# Minibinder mutations against a HicB-like antitoxin

The target was a HicB-like antitoxin domain-containing protein of a toxin-antitoxin system from Rhodospirillales, possibly represented here by just one domain.

Target sequence: MAARYYPAILEKSSTGFGVHFPDLDGCTSAGETMEQAAANAEEALALHLSGMRKDGDRIPEPTPLDQVRADPDVTEAARILVRADLPAGRCAST

Starting minibinder: QEISEEGLAAFFKSMVEEFSNPDKSLSDKLRKLNLLFYEIVPAIKDNPELLKVGMPLLKEIIKSPELDRVERRFFRQNYKELRRLLKKAERRQ

Predicted structure:
């Protein structure tokens, strides 16, 4: 297993926080607080990547946090790095 | 990860009702959507009939004027993931 760190964007909503990953469409989480949203993002990332691996999908490399572009349609409350553990190498079997 | 077909259908209907109600908190709504992708989608990803039920309901929610920008982004991203999974399941047939 090798650690990868994906950038995640937290957005404040009227009652809490939503999280999305710029590199991973459809990988999202939420929480009432920033801390809860970040904790839930860890679980969401692990499940999303596990599903992609089981489907044989190519897993995108993380964008470095300092290279994530601001999106004018996103009101960022925070940017965080979220850890995922993946098998090393490209020839891992399913 | 035992998801019954009846439980799944009830879950989607409850999501539609919850997201059509402006009195429900955003956090409760997002927790249900996270439950969808955390537990439910992994269990149903090879069942195109259940995926087909969920997509139009999610699209209906996305069009709701009750959503704020964060909620709408969340649902759009999840809709894209369901569409991806459905296309994969249809190719396996």
């Amino acid at each position: 297993m090798a650690a990868r760190y994906y950038p995640a964007i937290l957005e404040k909503s009227s009652t809490g926080f939503g999280v999305h990953f710029p590199d991973l469409d459809g990988c999202t989480s939420a929480g009432e607080t920033m801390e809860q949203a970040a904790a839930n993002a860890e679980e969401a990332l692990a499940l999303h990547l596990s599903g992609m691996r089981k489907d044989g999908d190519r897993i995108p490399e993380p964008t470095p946090l300092d290279q994530v572009r601001a999106d004018p349609d996103v009101t960022e409350a925070a940017r965080i790095l979220v850890r995922a553990d993946l098998p090393a190498g490209r020839c891992a079997s399913t | 990860q035992e998801i019954s077909e009846e439980g799944l259908a009830a879950f989607f209907k409850s999501m539609v009702e919850e997201f059509s109600n402006p009195d429900k908190s955003l956090s409760d709504k997002l927790r249900k959507l996270n439950l969808l992708f955390y537990e439910i989608v992994p269990a149903i990803k090879d069942n195109p009939e259940l995926l087909k039920v969920g997509m139009p309901l999610l699209k209906e929610i996305i069009k709701s004027p009750e959503l704020d920008r964060v909620e709408r982004r969340f649902f759009r991203q999840n809709y894209k993931e369901l569409r991806r999974l459905l296309k994969k399941a249809e190719r396996r047939q």

All structures and effects described here were computed, each outcome coming from a comparison of predicted interfaces, and none was measured.

## Round 1: p.Arg84Lys

The mutation p.Arg84Lys, in the binder's fourth helix, was expected to reduce affinity. Lysine kept the positive charge but gave up arginine's broad guanidinium group. Neither the variant nor the starting design could be placed reliably on the target, so no contact explained the decline. The starting design remained the incumbent.

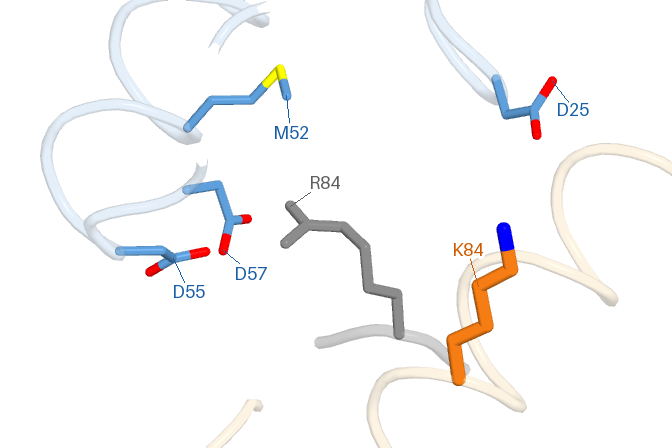
Close-up of p.Arg84Lys with target Asp25, Met52, Asp55 and Asp57, showing the old side chain in gray, the new one in orange and target residues in blue. Throughout, dashed lines are the polar contacts of just the one model drawn; some don't hold up in repeat predictions, and the text doesn't count them.

## Round 2: p.Arg73Tyr

Earlier in the same helix, p.Arg73Tyr was predicted to be damaging and was discarded. It replaced a flexible, positively charged side chain with a neutral aromatic one. The charge may have been useful, but the binding mode was uncertain both before and after, leaving this only an inference.

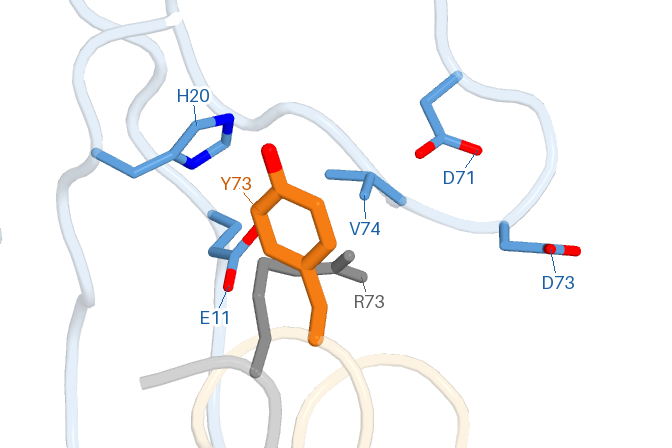
The p.Arg73Tyr site with target Glu11, His20, Asp71, Asp73 and Val74.

## Round 3: p.Arg73Tyr/p.Lys88Arg

The helix 4 pair p.Arg73Tyr/p.Lys88Arg was also expected to reduce affinity, so the incumbent stayed. No dependable pose emerged. The tyrosine had already been unfavorable alone, and the charge-preserving exchange at binder position 88 did not rescue it.

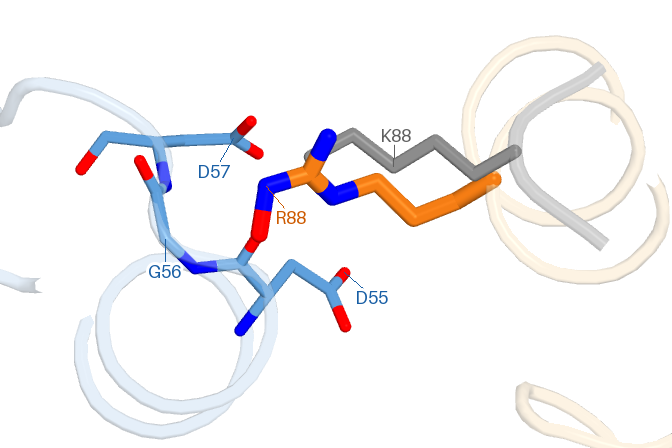
Close-up of p.Lys88Arg with target Asp55, Gly56 and Asp57.

## Round 4: p.Gln77Phe

Predicted to be tolerated, p.Gln77Phe performed much like the incumbent and was not adopted. An amide in helix 4, able to form hydrogen bonds, became a hydrophobic ring. The added nonpolar surface did not settle the binder into a recognizable position on the target.

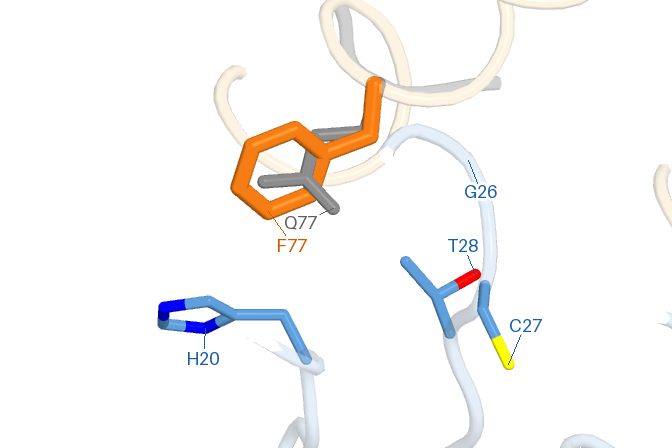
The p.Gln77Phe site with target His20, Gly26, Cys27 and Thr28.

## Round 5: p.Arg31Glu

In helix 2, p.Arg31Glu left predicted affinity essentially unchanged. The arginine's partners were unknown, and the glutamate had no lasting contact with the target, which may explain why even a charge reversal mattered so little. The incumbent was retained.

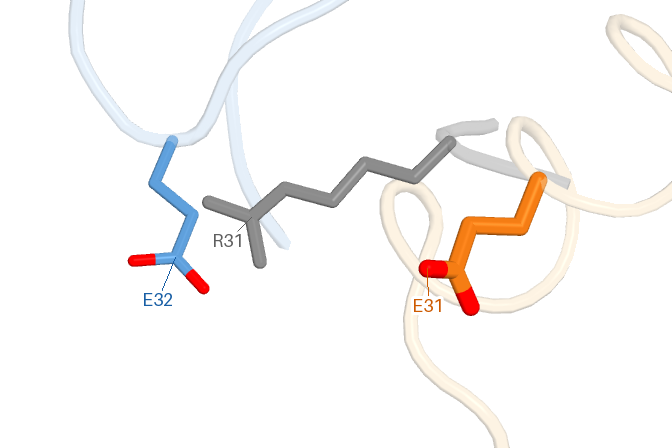
Close-up of p.Arg31Glu with target Glu32.

## Round 6: p.Lys80Arg

The mutation p.Lys80Arg was predicted to be tolerated, without displacing the incumbent. Both residues gave this helix 4 position a long, basic side chain, consistent with the similar result. Neither design docked clearly enough for their contacts to be compared.

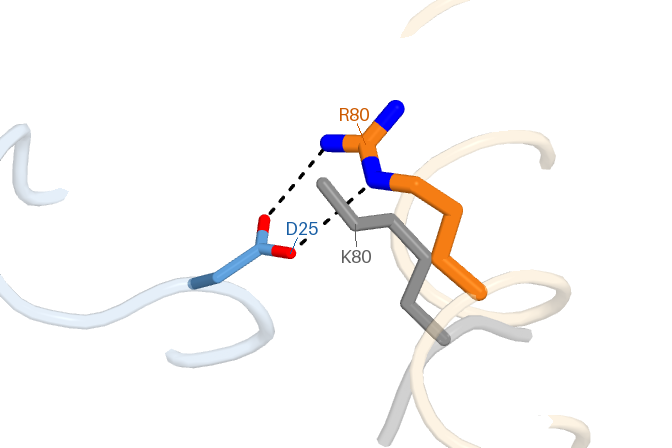
The p.Lys80Arg site with target Asp25.

## Round 7: p.Arg84Tyr

Reduced affinity was expected from p.Arg84Tyr, which was dropped. Unlike the lysine of round 1, tyrosine removed the charge from this helix 4 position and added a rigid ring. Both replacements fared worse than arginine, though the unresolved poses offered no shared cause.

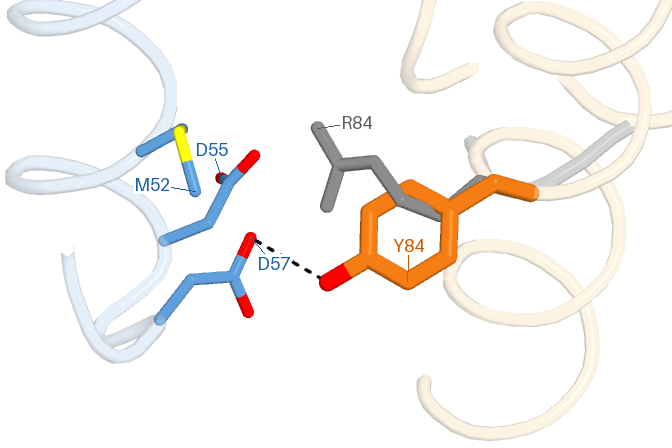
Close-up of p.Arg84Tyr with target Met52, Asp55 and Asp57.

## Round 8: p.Asn78Thr

With p.Asn78Thr, the prediction was neutral and the incumbent held. One small polar residue replaced another in helix 4. The asparagine's role could not be assigned, while the threonine made no persistent contact with the target and so had little apparent way to help.

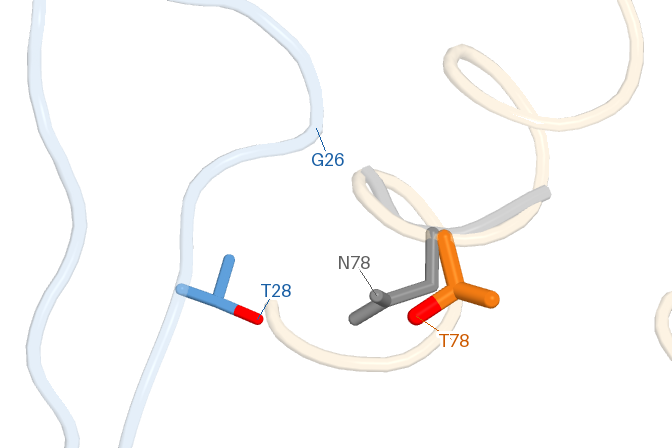
The p.Asn78Thr site with target Gly26 and Thr28.

## Round 9: p.Ser25Thr/p.Phe37Tyr

Together, p.Ser25Thr/p.Phe37Tyr were predicted to be tolerated. The binder's Thr25, a loop residue now carrying an extra methyl group, rested against target Thr15. Its Tyr37, in helix 2 and with an added hydroxyl, only grazed target His48. The incumbent offered no reliable contacts for comparison, and with no net gain, neither mutation was carried forward.

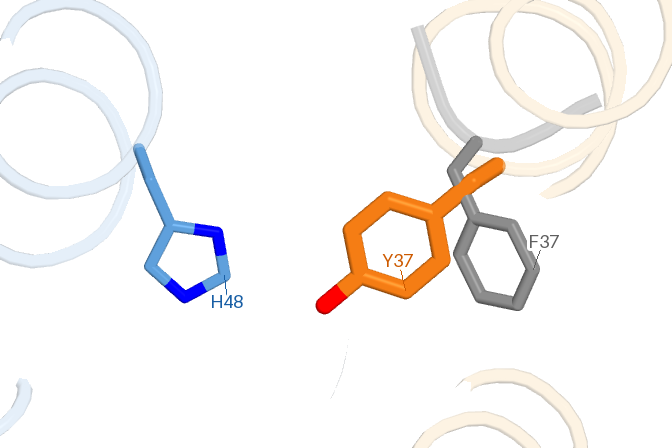
Close-up of p.Phe37Tyr with target His48, the old binder overlaid on the new pose.

## Round 10: p.Tyr38Val/p.Arg73Ala

The combination p.Tyr38Val/p.Arg73Ala was predicted to be damaging and was rejected. It shortened an aromatic residue in helix 2 and a basic one in helix 4, and the binder's placement stayed uncertain. The result fitted the earlier setbacks on removing binder Arg73, but losing the tyrosine could also have contributed.

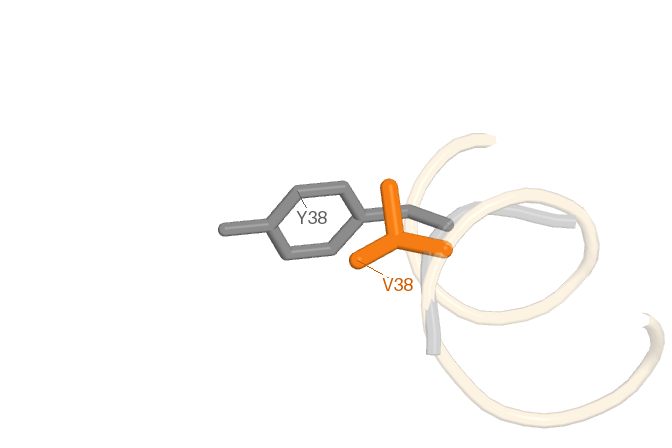
The p.Tyr38Val site, with the old binder overlaid on the new pose and no target residue near enough to draw.

## Round 11: p.Arg84Val

For p.Arg84Val, expected affinity stayed about level, and the incumbent was kept. Small, uncharged valine thus did better at this helix 4 position than lysine or tyrosine had. A simple need for positive charge could not explain all three results, and there was again no trustworthy pose to interpret.

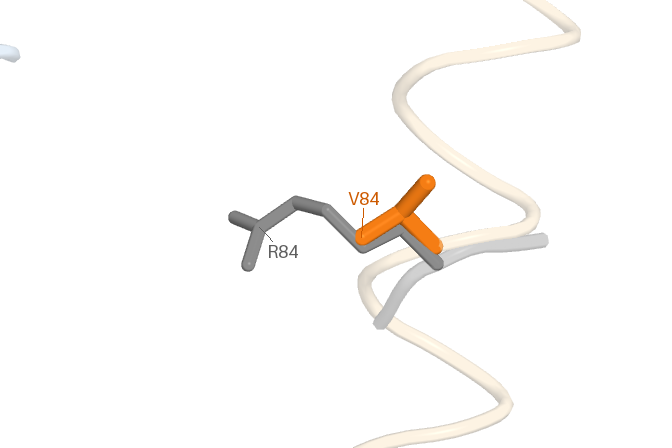
The p.Arg84Val site, with the old binder overlaid on the new pose and no target residue within drawing range.

## Round 12: p.Phe37Val/p.Arg73Tyr

The pair p.Phe37Val/p.Arg73Tyr was expected to reduce affinity and was set aside. It removed a ring from helix 2 and a charge from helix 4 without producing a defined complex. Because p.Arg73Tyr was unfavorable by itself, the round said little about valine at binder position 37.

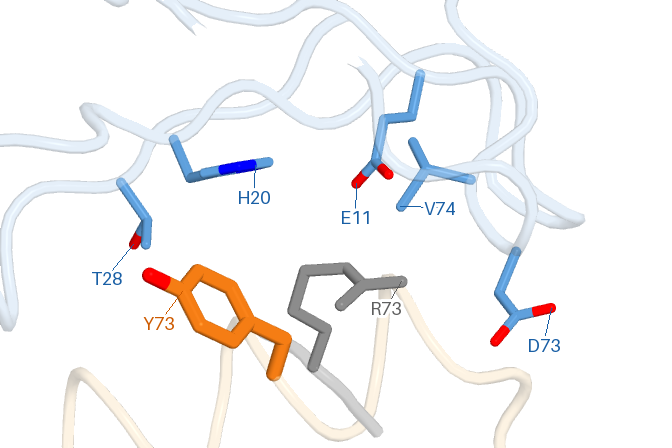
Close-up of p.Arg73Tyr with target Glu11, His20, Thr28, Asp73 and Val74.

## Round 13: p.Glu81Leu

The mutation p.Glu81Leu was expected to enhance affinity greatly, and the variant became the incumbent. Where the glutamate design had no settled binding mode, the new leucine in helix 4 packed against Asp25 in a target loop. A glutamate in that spot would have brought two negative charges together. Leucine plausibly relieved that repulsion while supplying a nonpolar surface to rest on the loop, and it also suits a helix well.

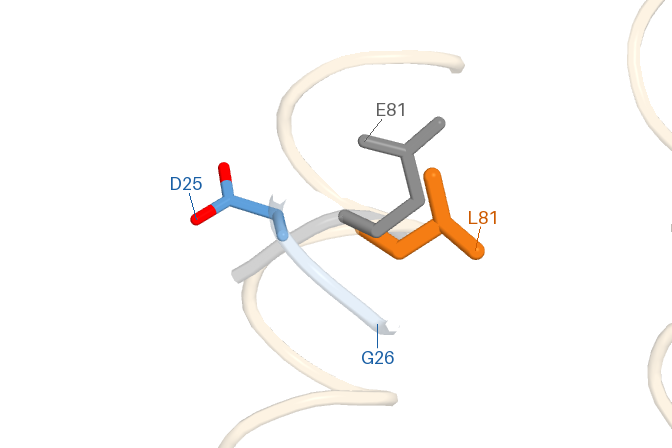
Close-up of p.Glu81Leu with target Asp25 and Gly26, the old binder overlaid on the new pose.

## Round 14: p.Val70Ile/p.Leu81Pro

Severe damage was predicted for p.Val70Ile/p.Leu81Pro, and the incumbent kept its place. In helix 4, the binder's Val70 had packed against target Glu11, Ser13 and Gly18, and its Leu81 against target Asp25. The variant lost its well-defined pose altogether. Proline lacks the backbone hydrogen needed for helical bonding and was the likelier cause, although the larger isoleucine might have crowded its site. Neither was tested alone.

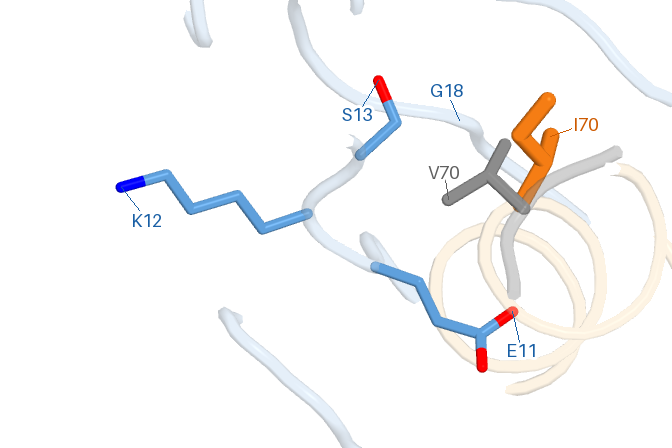
Close-up of p.Val70Ile with target Glu11, Lys12, Ser13 and Gly18, the variant overlaid on the earlier design's pose.

## Round 15: p.Glu90Leu

Near the end of helix 4, p.Glu90Leu was expected to reduce affinity sharply and was not kept. The glutamate had no stable target contact, yet with leucine the complex could no longer be modelled with confidence. The contacts did not explain this. The same exchange that had helped at binder position 81 was evidently no general recipe.

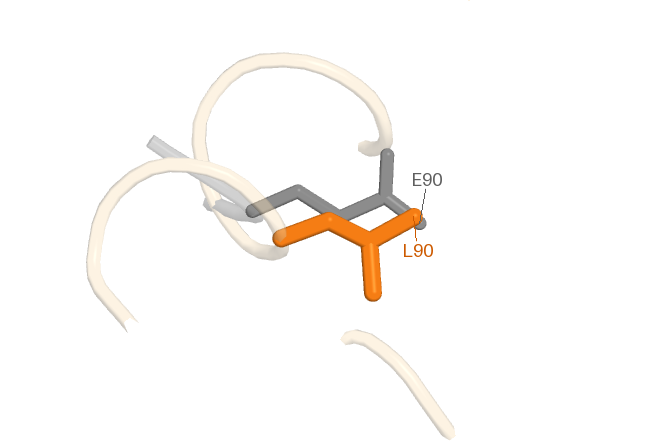
The p.Glu90Leu site, with the variant overlaid on the earlier design's pose and no target residue near enough to draw.

## Round 16: p.Leu30Phe/p.Arg31Lys

The helix 2 pair p.Leu30Phe/p.Arg31Lys was predicted to be highly advantageous, and both mutations entered the incumbent. The binder's Phe30 lay on the same target strand residues as the leucine had: Thr28, Ser29 and Ala30. Its Lys31 brushed target Asn40 and Glu43, where the arginine had made no consistent contact.

Elsewhere, binder Leu35 gained packing against target Leu47, and binder Arg69 formed a hydrogen bond to the backbone of target Lys12. Binder Val70 lost touch with target Glu11. A broad, flat ring may have covered the strand's small side chains better and helped seat the binder, but its share could not be separated from the lysine's.

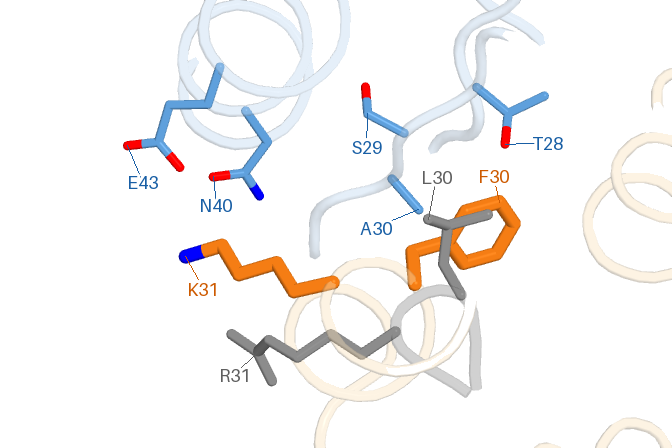
Close-up of p.Leu30Phe/p.Arg31Lys with target Thr28, Ser29, Ala30, Asn40 and Glu43.

## Round 17: p.Asn78Ser/p.Lys88Tyr

A large reduction in affinity was expected from p.Asn78Ser/p.Lys88Tyr, both in helix 4, so the incumbent stood. Binder position 78 only skimmed target Gly26, whether as asparagine or serine. Binder Lys88, however, had formed a salt bridge with target Asp57, and the neutral tyrosine found no steady partner.

The binder's Arg69 also lost its packing against target Glu11 and Thr75 and its hydrogen bond to the target's Lys12 backbone, bonding instead to the backbone of target Asp73. Binder Ser25 gained a hydrogen bond to target Glu32, and binder Val70 returned to target Glu11, but these did not compensate. The broken salt bridge was a plausible cause, though the serine's effect was not isolated.

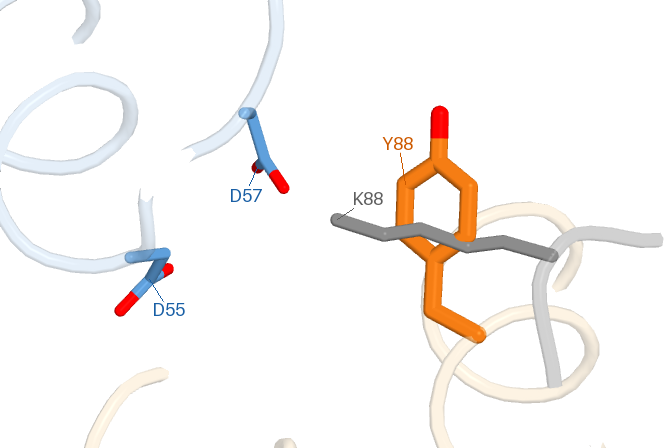
Close-up of p.Lys88Tyr with target Asp55 and Asp57.

## Round 18: p.Phe11Leu

In helix 1, p.Phe11Leu was predicted to be advantageous and joined the incumbent. Neither side chain held a contact with the target, but binder Val70 gained packing against target Phe17. The smaller hydrophobic residue may have adjusted how the binder's helices fitted together, an indirect effect that the contacts could not confirm.

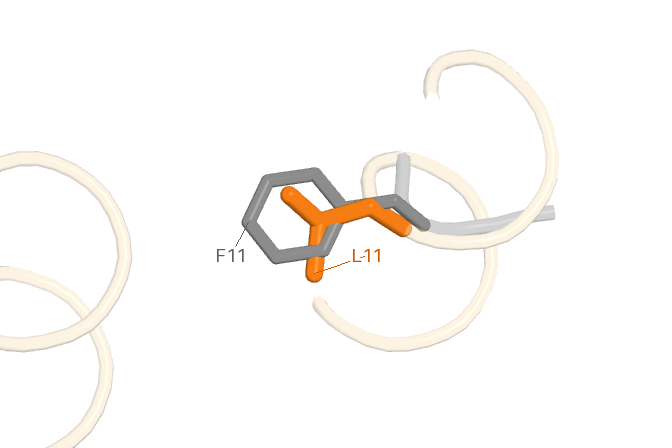
The p.Phe11Leu site, with no target residue close enough to draw.

## The resulting design

The best design carried p.Phe11Leu/p.Leu30Phe/p.Arg31Lys/p.Glu81Leu. It was expected to have far higher affinity than the starting minibinder, and its interface was modelled with confidence.

Final sequence: QEISEEGLAALFKSMVEEFSNPDKSLSDKFKKLNLLFYEIVPAIKDNPELLKVGMPLLKEIIKSPELDRVERRFFRQNYKLLRRLLKKAERRQ

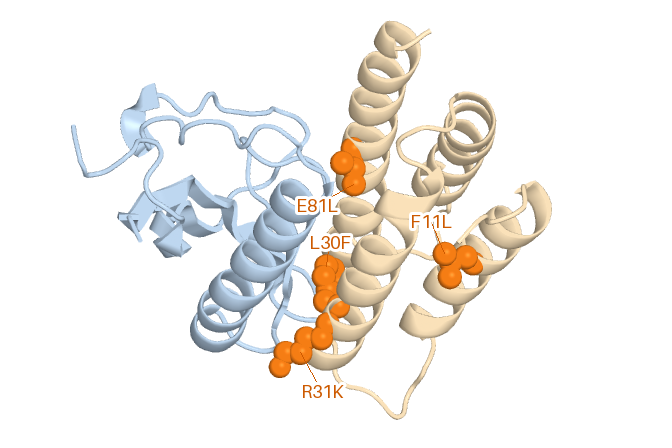
The whole final complex, with the target in pale blue, the binder in pale orange and side chains that differ from the start as orange spheres.

## What the predictions favor

The predictions favored a binder that met the target mainly through helices 2 and 4. Helix 2 supplied nonpolar cover: Phe30 lay over target Thr28, Ser29 and Ala30, Leu26 against target Thr15, Gly16 and Ala30, and Leu35 and Tyr38 against target Leu47. Small polar residues complemented this packing, with binder Ser27 hydrogen bonding to target Asn40 and binder Asn34 to target Thr28.

Around the start of helix 4, binder Asp68 hydrogen bonded to target Ser13 and Thr15, Arg69 reached the target's Lys12 backbone, and compact Val70 fitted against target Ser13, Phe17 and Gly18. Farther along, binder Gln77 made a backbone-to-backbone hydrogen bond with target Gly26. The clearest single preference was for hydrophobic leucine over glutamate at binder position 81, facing target Asp25 and Gly26.

Basic side chains matched the target's acidic ones. Binder Arg73 formed a salt bridge with target Glu11, while binder Arg84 and Lys88 paired with target Asp57. Every variant lacking Arg73 fared worse, whereas the evidence at position 84 was mixed, and both positions were tested only before the pose had settled.

The predictions argued against a negative charge facing target Asp25 and, less directly, against proline within helix 4 or removing the charge at binder position 88. Residues away from the target also mattered: the models preferred leucine to phenylalanine at binder position 11, and glutamate to leucine at position 90.